# Shaping an antibody Fv against an archaeal nucleotidyl transferase domain protein

The starting design was an antibody Fv set against a mostly helical face of a polymerase nucleotidyl transferase domain-containing protein from the TACK group. Every structure and every change in binding described here is a computational prediction, not a measurement.

Target: MTSSITVESVILFDSYARNQHGEWSDIDVLVISDKFENMNILERFRLMMEYKVGKIQAFAYTYRELVSMVKKGNPLALSALIEGKPLFLSSRVKRLIERAKQNYYRIGRTWHSK

Starting design: VH: QVQLQESGAEVMKPGASVKISCKATGYSFTSDYYEWVKQRPGHGLEWIGEILPFLGSTYYNEKFKGKATFTADTSSNTAYMQLSSLTSEDSAVYYCARLGPDFLYWGQGTTLTVSS VL: DIELTQSPATLSVTPGDSVSLSCRASQSVDNYLHWYQQKSHESPRLLIKYASTLHSGIPSRFSGSGSGTDFTLSINSVETEDFGMYFCQQLYSLPITFGGGTKLEIK

Numbering runs sequentially along each chain. Binder residues are marked heavy or light, and all others belong to the target.

The target presented a strongly basic helix. Heavy Asp32 formed a salt bridge with Arg92, heavy Glu35 with Arg95, and heavy Glu50 with Arg95 and Arg99, although heavy Arg98 also put a like charge near Arg92. Heavy Phe54 and Leu55 leaned against a second helix around Lys71. The light chain covered the stretch from Leu89 to Arg95.

## Heavy F54T/L55P and light Y32F

Heavy F54T/L55P with light Y32F ranked far worse than the starting design and could not be placed reliably. Heavy Phe54 had covered Val67, Ser68 and Lys71, while light Tyr32 had hydrogen-bonded to the Leu89 backbone. Phenylalanine lacks the hydroxyl for that bond, and proline may have distorted CDR-H2. The start remained the working design.

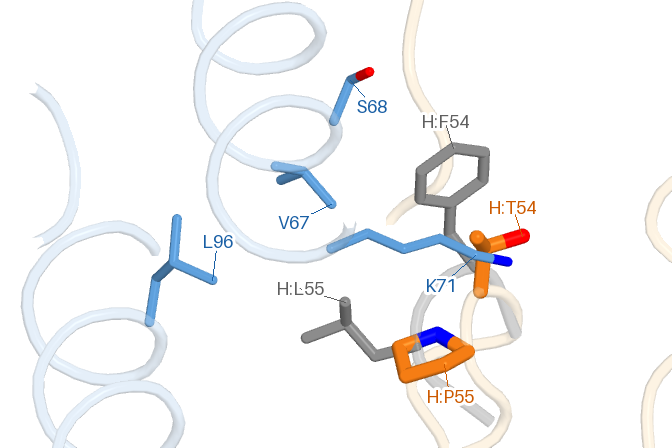
Heavy F54T/L55P overlaid on the earlier pose near target Val67, Ser68 and Lys71, with old side chains gray, new ones orange and target residues blue. The close-ups each come from a single predicted structure, whose polar contacts are dashed; some don't hold up in repeat predictions, and the text doesn't count them.

## Heavy D32N/L99F

With heavy D32N/L99F, computed binding dropped steeply and the pose became uncertain. Asparagine removed the charge that heavy Asp32 had offered Arg92. Phenylalanine may also have fitted poorly where heavy Leu99 had rested against Ser91 and Arg92.

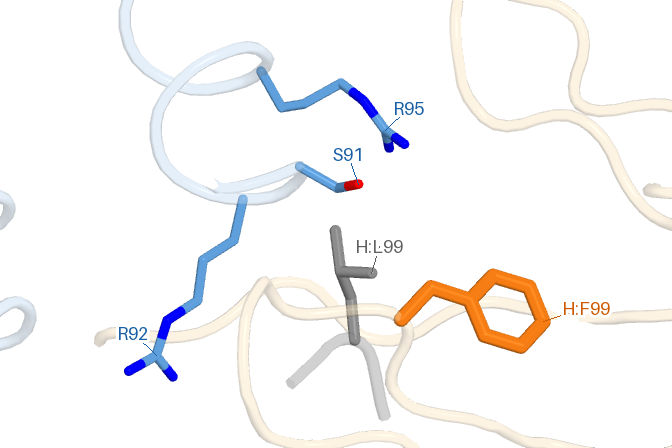
Heavy L99F overlaid on the earlier pose beside target Ser91, Arg92 and Arg95.

## Heavy Y33F/L55N/G100P

Heavy Y33F/L55N/G100P came out far behind in the prediction, without a dependable pose. Heavy Tyr33 had lain along Arg95 and Arg99, and phenylalanine retained that ring. The other edits were more drastic, placing a polar amide where heavy Leu55 had met Lys71 and stiffening CDR-H3 near Arg92. Their effects could not be separated.

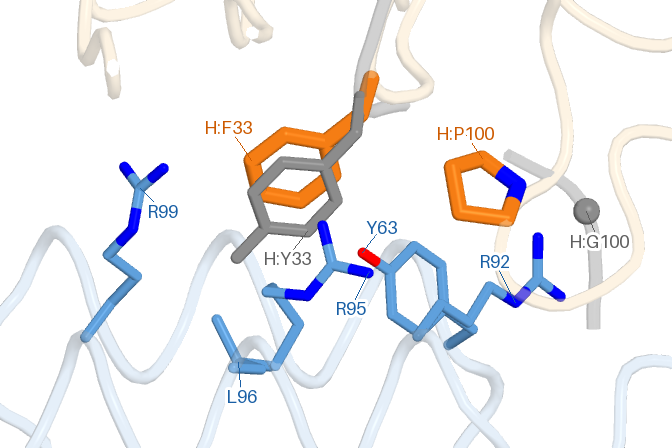
Heavy Y33F/G100P overlaid on the earlier pose near target Arg92, Arg95 and Arg99.

## Heavy F54A/P101Y and light Y92W

Heavy F54A/P101Y with light Y92W outperformed the start in silico and became the working design. Heavy Ala54 only grazed Val67 and Lys71, so the lost ring was evidently dispensable in this combination. Heavy Tyr101 lay against Glu8 and Ser90, where proline had met Glu8 and Arg92. Light Trp92 preserved its backbone hydrogen bond and packing with Lys94.

Elsewhere, heavy Tyr33 gained a hydrogen bond to the Leu96 backbone, and heavy Arg98 no longer sat close to Arg92. Relief of that repulsion may have helped.

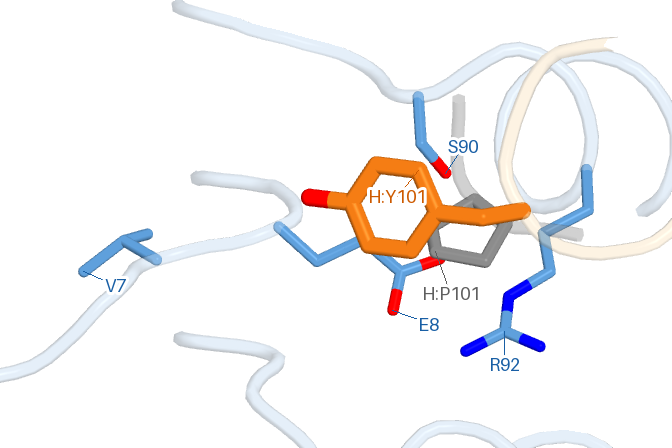
Heavy P101Y with target Glu8, Ser90 and Arg92.

## Heavy Y33G/E35Q/S57N

Heavy Y33G/E35Q/S57N ranked far below the working design and settled into a different pose. Glycine removed the ring lying across Arg92, Arg95 and Arg99, and glutamine gave up the salt bridge to Arg95. Heavy Ser57 had hydrogen-bonded to Arg99, whereas asparagine merely brushed Glu65. Together, the edits probably removed too much of the hold on the basic helix.

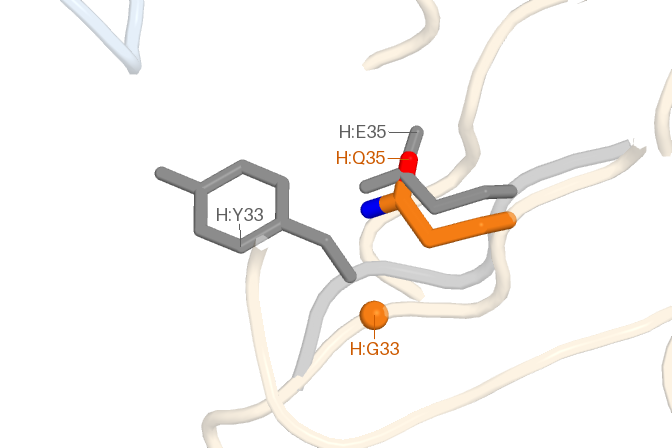
Heavy Y33G/E35Q with the old binder overlaid on the new pose and no target residue near enough to draw.

## Heavy S57L and light Y32W/S93H

For heavy S57L with light Y32W/S93H, computed binding fell sharply, and no trustworthy pose emerged. Leucine removed the heavy Ser57 hydroxyl facing Arg99, and tryptophan removed the light Tyr32 hydroxyl facing the Leu89 backbone. Both also added bulk. Light Ser93 had been only marginally in contact with Glu98, making its edit a less obvious cause.

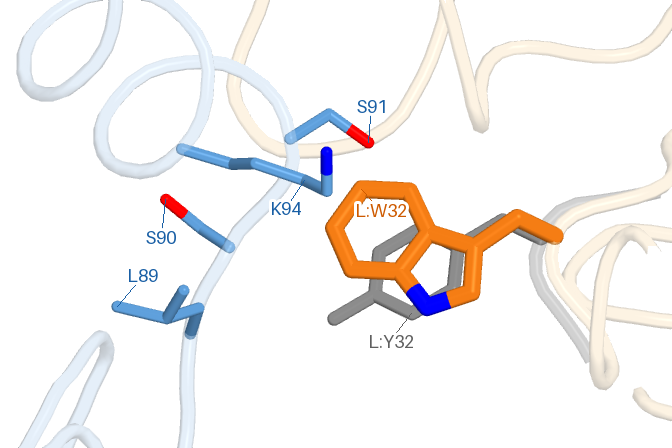
Light Y32W with target Leu89, Ser90, Ser91 and Lys94.

## Heavy A54I/L55F

Heavy A54I/L55F was computed to be unfavorable. Heavy Ile54 restored packing against Val67 and Lys71, and heavy Phe55 reached Arg99 as well as Val70 and Lys71. Heavy Asp32 even regained its salt bridge with Arg92. However, heavy Tyr33 lost contact with Arg92 and its bond to Leu96. A bulkier CDR-H2 may have shifted the neighboring loop, so added local contact need not improve the whole interface.

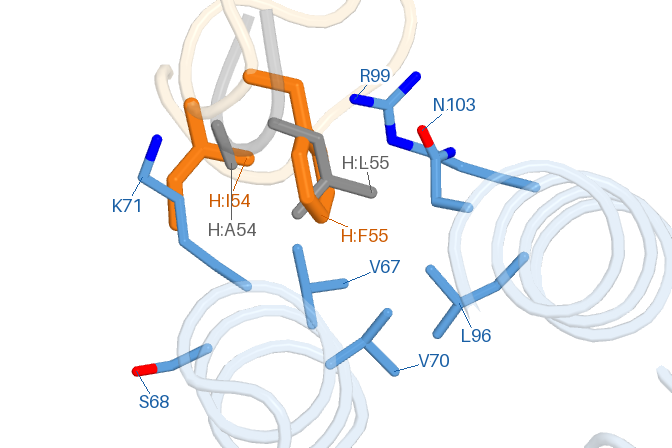
Heavy A54I/L55F with target Val67, Val70, Lys71 and Arg99.

## Heavy G100T/Y101K

Heavy G100T/Y101K left computed binding about level and was not carried forward. Heavy Lys101 lay against Glu8 and Arg92 and made main-chain hydrogen bonds with the backbone of Ser91 and Arg92. Heavy Thr100 found no lasting partner, and heavy Tyr33 lost its packing with Arg99. Gains and losses may have cancelled.

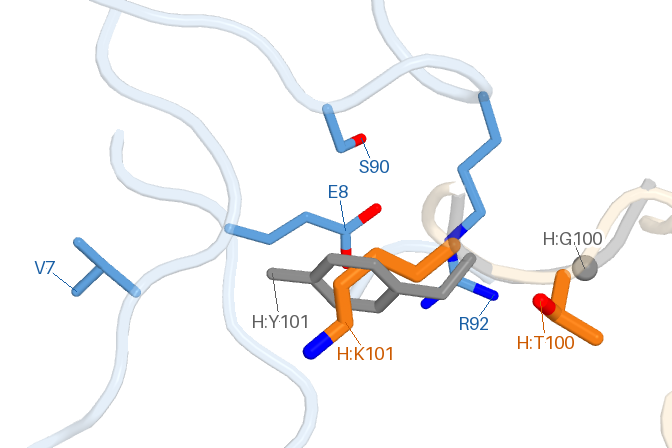
Heavy G100T/Y101K with target Glu8, Ser90 and Arg92.

## Heavy T58W/G100Q/Y101D

Heavy T58W/G100Q/Y101D underperformed in silico. Heavy Trp58 remained peripheral to Arg99, while heavy Gln100 and Asp101 made backbone hydrogen bonds to Arg92 and Ser91, respectively. Against those gains, the tyrosine's packing with Glu8 and Ser90 disappeared, as did the salt bridge from heavy Glu35 to Arg95. Aspartate may also have been poorly suited to a position near the acidic Glu8.

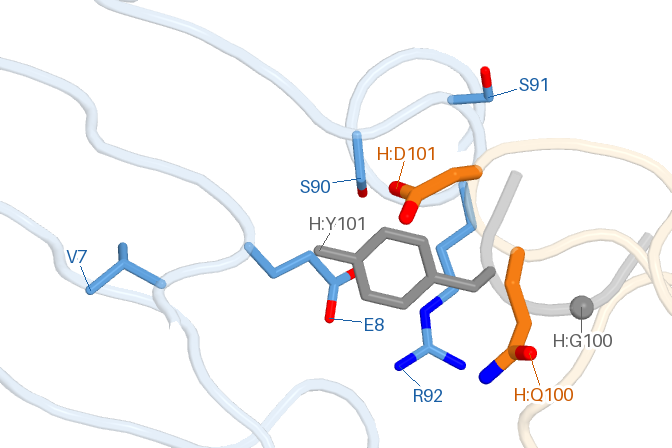
Heavy G100Q/Y101D with target Glu8, Ser91 and Arg92.

## Heavy I51V/L52F/Y101D

Heavy I51V/L52F/Y101D came out behind in the prediction. Heavy position 51 stayed clear of the target, while heavy Phe52 made fuller contact than leucine had, meeting Val67, Leu96 and Arg99. Heavy Asp101 rested against Arg92 but left Glu8 and Ser90. Its presence in another losing variant strengthened the case against an acid here, although it was never tested alone.

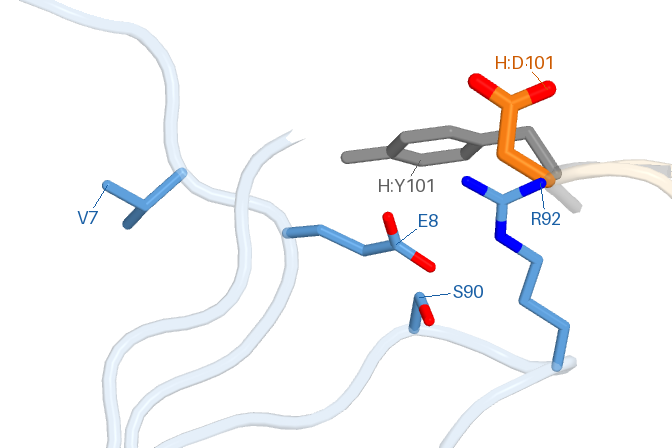
Heavy Y101D with target Glu8, Ser90 and Arg92.

## Heavy S31T/Y33F

Heavy S31T/Y33F raised computed binding and became the working design. Heavy Thr31 kept the backbone hydrogen bond to Tyr63 and moved its packing from Tyr63 to Arg64 and Val67, plausibly helped by its extra methyl group. Heavy Phe33 stayed against Arg95 and Arg99 but gave up Arg92 and the bond to Leu96. Heavy Leu99 and light Ile96 closed in on Arg95.

The tyrosine hydroxyl was therefore not essential, which pointed toward heavy L55N or G100P as the trouble in the earlier Y33F variant.

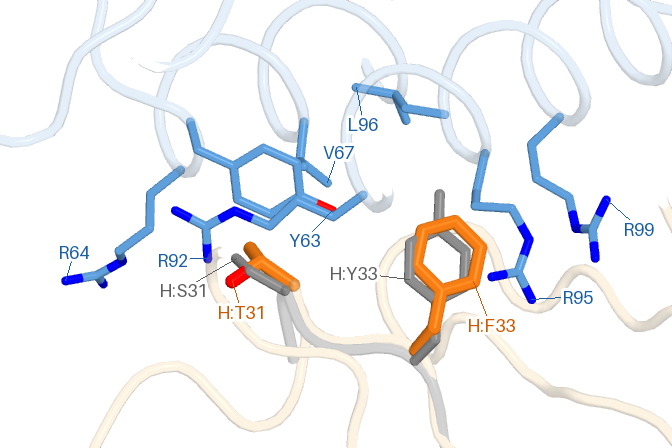
Heavy S31T/Y33F with target Tyr63, Arg64, Val67, Arg95 and Arg99.

## Heavy Y59P/G100D and light I96L

Heavy Y59P/G100D with light I96L ranked about even, and the working design stood. Heavy Pro59 sat against Arg99, which tyrosine had only skimmed, while heavy Asp100 did not engage the nearby Arg92. Light Leu96 and heavy Leu99 both loosened from Arg95, perhaps offsetting any gain.

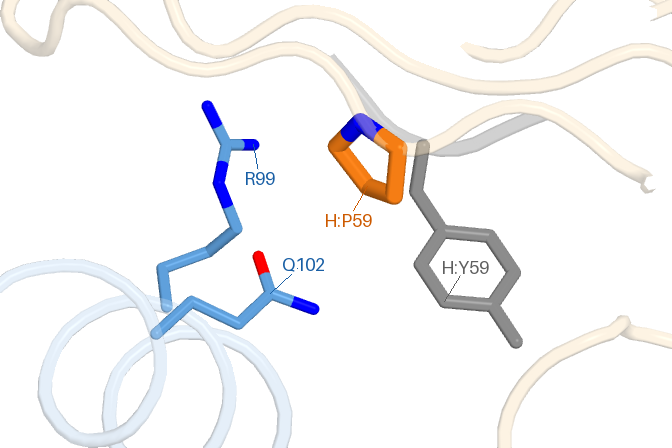
Heavy Y59P with target Arg99 and Gln102.

## Heavy T31I/S57F/L99Y

Heavy T31I/S57F/L99Y was computed to be strongly unfavorable. Heavy Ile31 added packing with Tyr63, heavy Phe57 spread over Val70, Arg99 and Asn103, and heavy Tyr99 kept leucine's partners. Light Leu94 lost Arg95, but the contacts hardly explained so large a fall. Larger side chains at heavy 57 and 99 had also appeared in earlier poor variants, suggesting limited room.

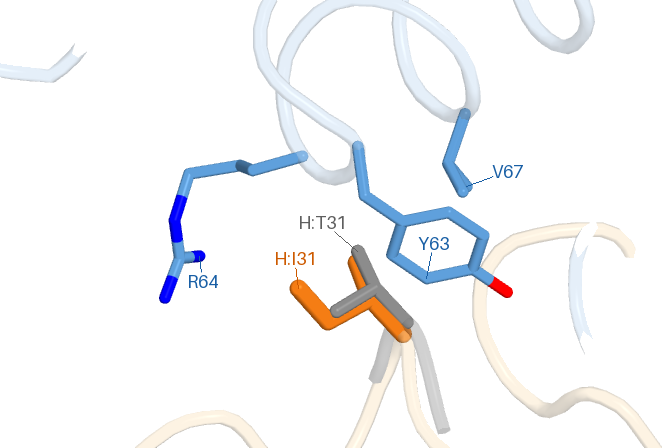
Heavy T31I with target Tyr63, Arg64 and Val67.

## Heavy E35M and light H34E/L91R

Heavy E35M with light H34E/L91R made little difference in the prediction and was not kept. Methionine surrendered the salt bridge to Arg95, and light Glu34 made no persistent target contact. Light Arg91 hydrogen-bonded to Ser91, where leucine had simply packed, while light Tyr32 and Tyr50 lost their bonds to the target backbone. The new bond may have compensated in part. At least in this setting, the heavy Glu35 salt bridge was replaceable.

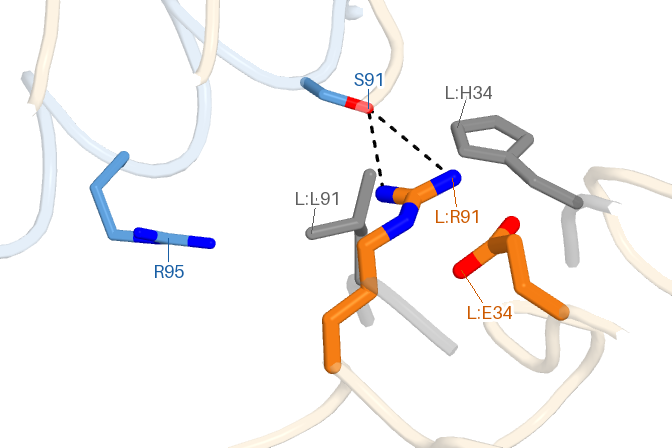
Light H34E/L91R with target Ser91 and Arg95.

## Heavy D32Y/L99I/D102F

Heavy D32Y/L99I/D102F ranked much worse, leaving the pose unresolved. Heavy Asp32 and Asp102 had only lightly touched the stretch from Ser90 to Arg92, but replacing them with rings added bulk and removed negative charge near a basic surface. Isoleucine, which branches closer to the backbone, may also have spoiled the fit of heavy Leu99 against Ser91, Arg92 and Arg95.

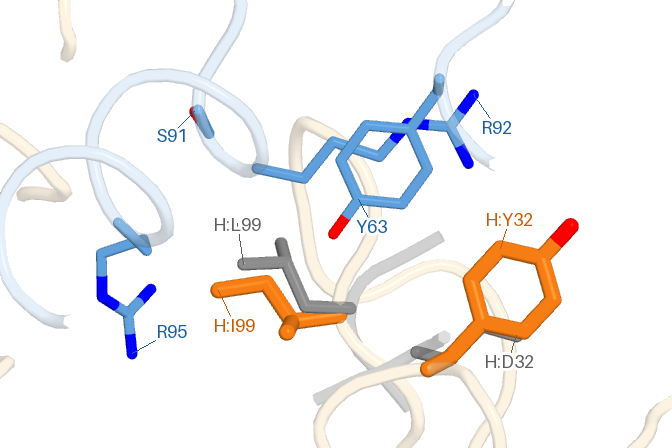
Heavy D32Y/L99I overlaid on the earlier pose near target Ser91, Arg92 and Arg95.

## Heavy T31N/Y59Q/Y101K

Heavy T31N/Y59Q/Y101K came out ahead in the prediction and became the working design. Heavy Asn31 retained threonine's contacts with Tyr63, Arg64 and Val67, and heavy Gln59 stayed at the margin near Arg99 and Gln102. The clearest change was at heavy Lys101, which kept contact with Glu8 and added main-chain hydrogen bonds to Ser91 and Arg92. Its charge plausibly suited Glu8, although no salt bridge was modelled. Lysine had given no net gain alongside heavy G100T, so any benefit seemed to depend on its companions.

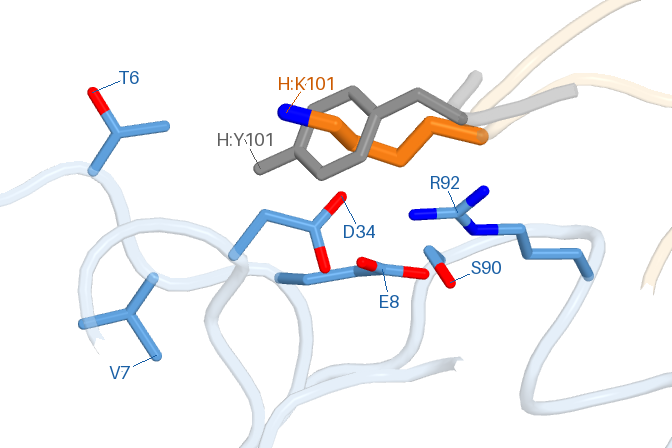
Heavy Y101K with target Glu8, Ser90 and Arg92.

## What the target wants from a binder

That variant was the best overall and ranked far better than the start, with a confidently predicted interface. It carried heavy S31N/Y33F/F54A/Y59Q/P101K and light Y92W.

Final design: VH: QVQLQESGAEVMKPGASVKISCKATGYSFTNDFYEWVKQRPGHGLEWIGEILPALGSTQYNEKFKGKATFTADTSSNTAYMQLSSLTSEDSAVYYCARLGKDFLYWGQGTTLTVSS VL: DIELTQSPATLSVTPGDSVSLSCRASQSVDNYLHWYQQKSHESPRLLIKYASTLHSGIPSRFSGSGSGTDFTLSINSVETEDFGMYFCQQLWSLPITFGGGTKLEIK

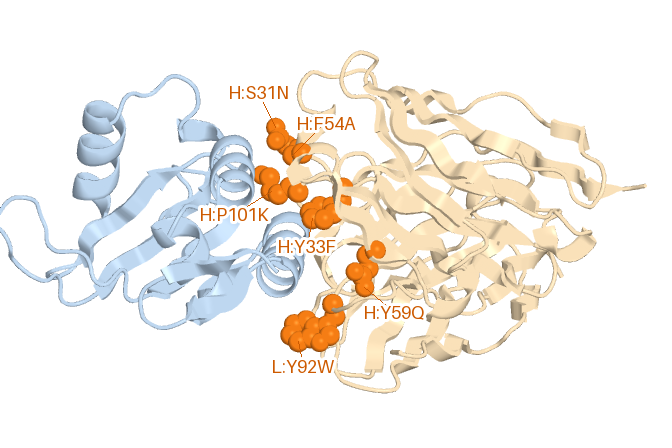
The final complex, with the target pale blue, the binder pale orange and side chains that differ from the start as orange spheres.

No edit was tested alone, so these preferences are inferences. The predictions favor meeting Arg95 and Arg99 with both charge and packing: acids at heavy 50 and, less strictly, heavy 35, an aromatic ring at heavy 33, and a small hydroxyl side chain at heavy 57. Heavy Leu99 and light Leu94 complete the cover of Arg95.

Around Leu89 to Lys94, they favor hydrogen bonds to the target backbone from light Tyr32, light Tyr50 and the main chain of heavy Lys101, with light Trp92 against Lys94. On the other helix, they favor a modest polar residue at heavy 31, alanine at heavy 54 and leucine at heavy 55 against Val70 and Lys71.

The predictions argue against a bulkier CDR-H2, aspartate at heavy 101 near Glu8, and stripping away the heavy 33 ring. Every variant that replaced heavy Asp32, Ser57 or Leu99, or light Tyr32, ranked far worse, and none that replaced heavy Gly100 came out ahead.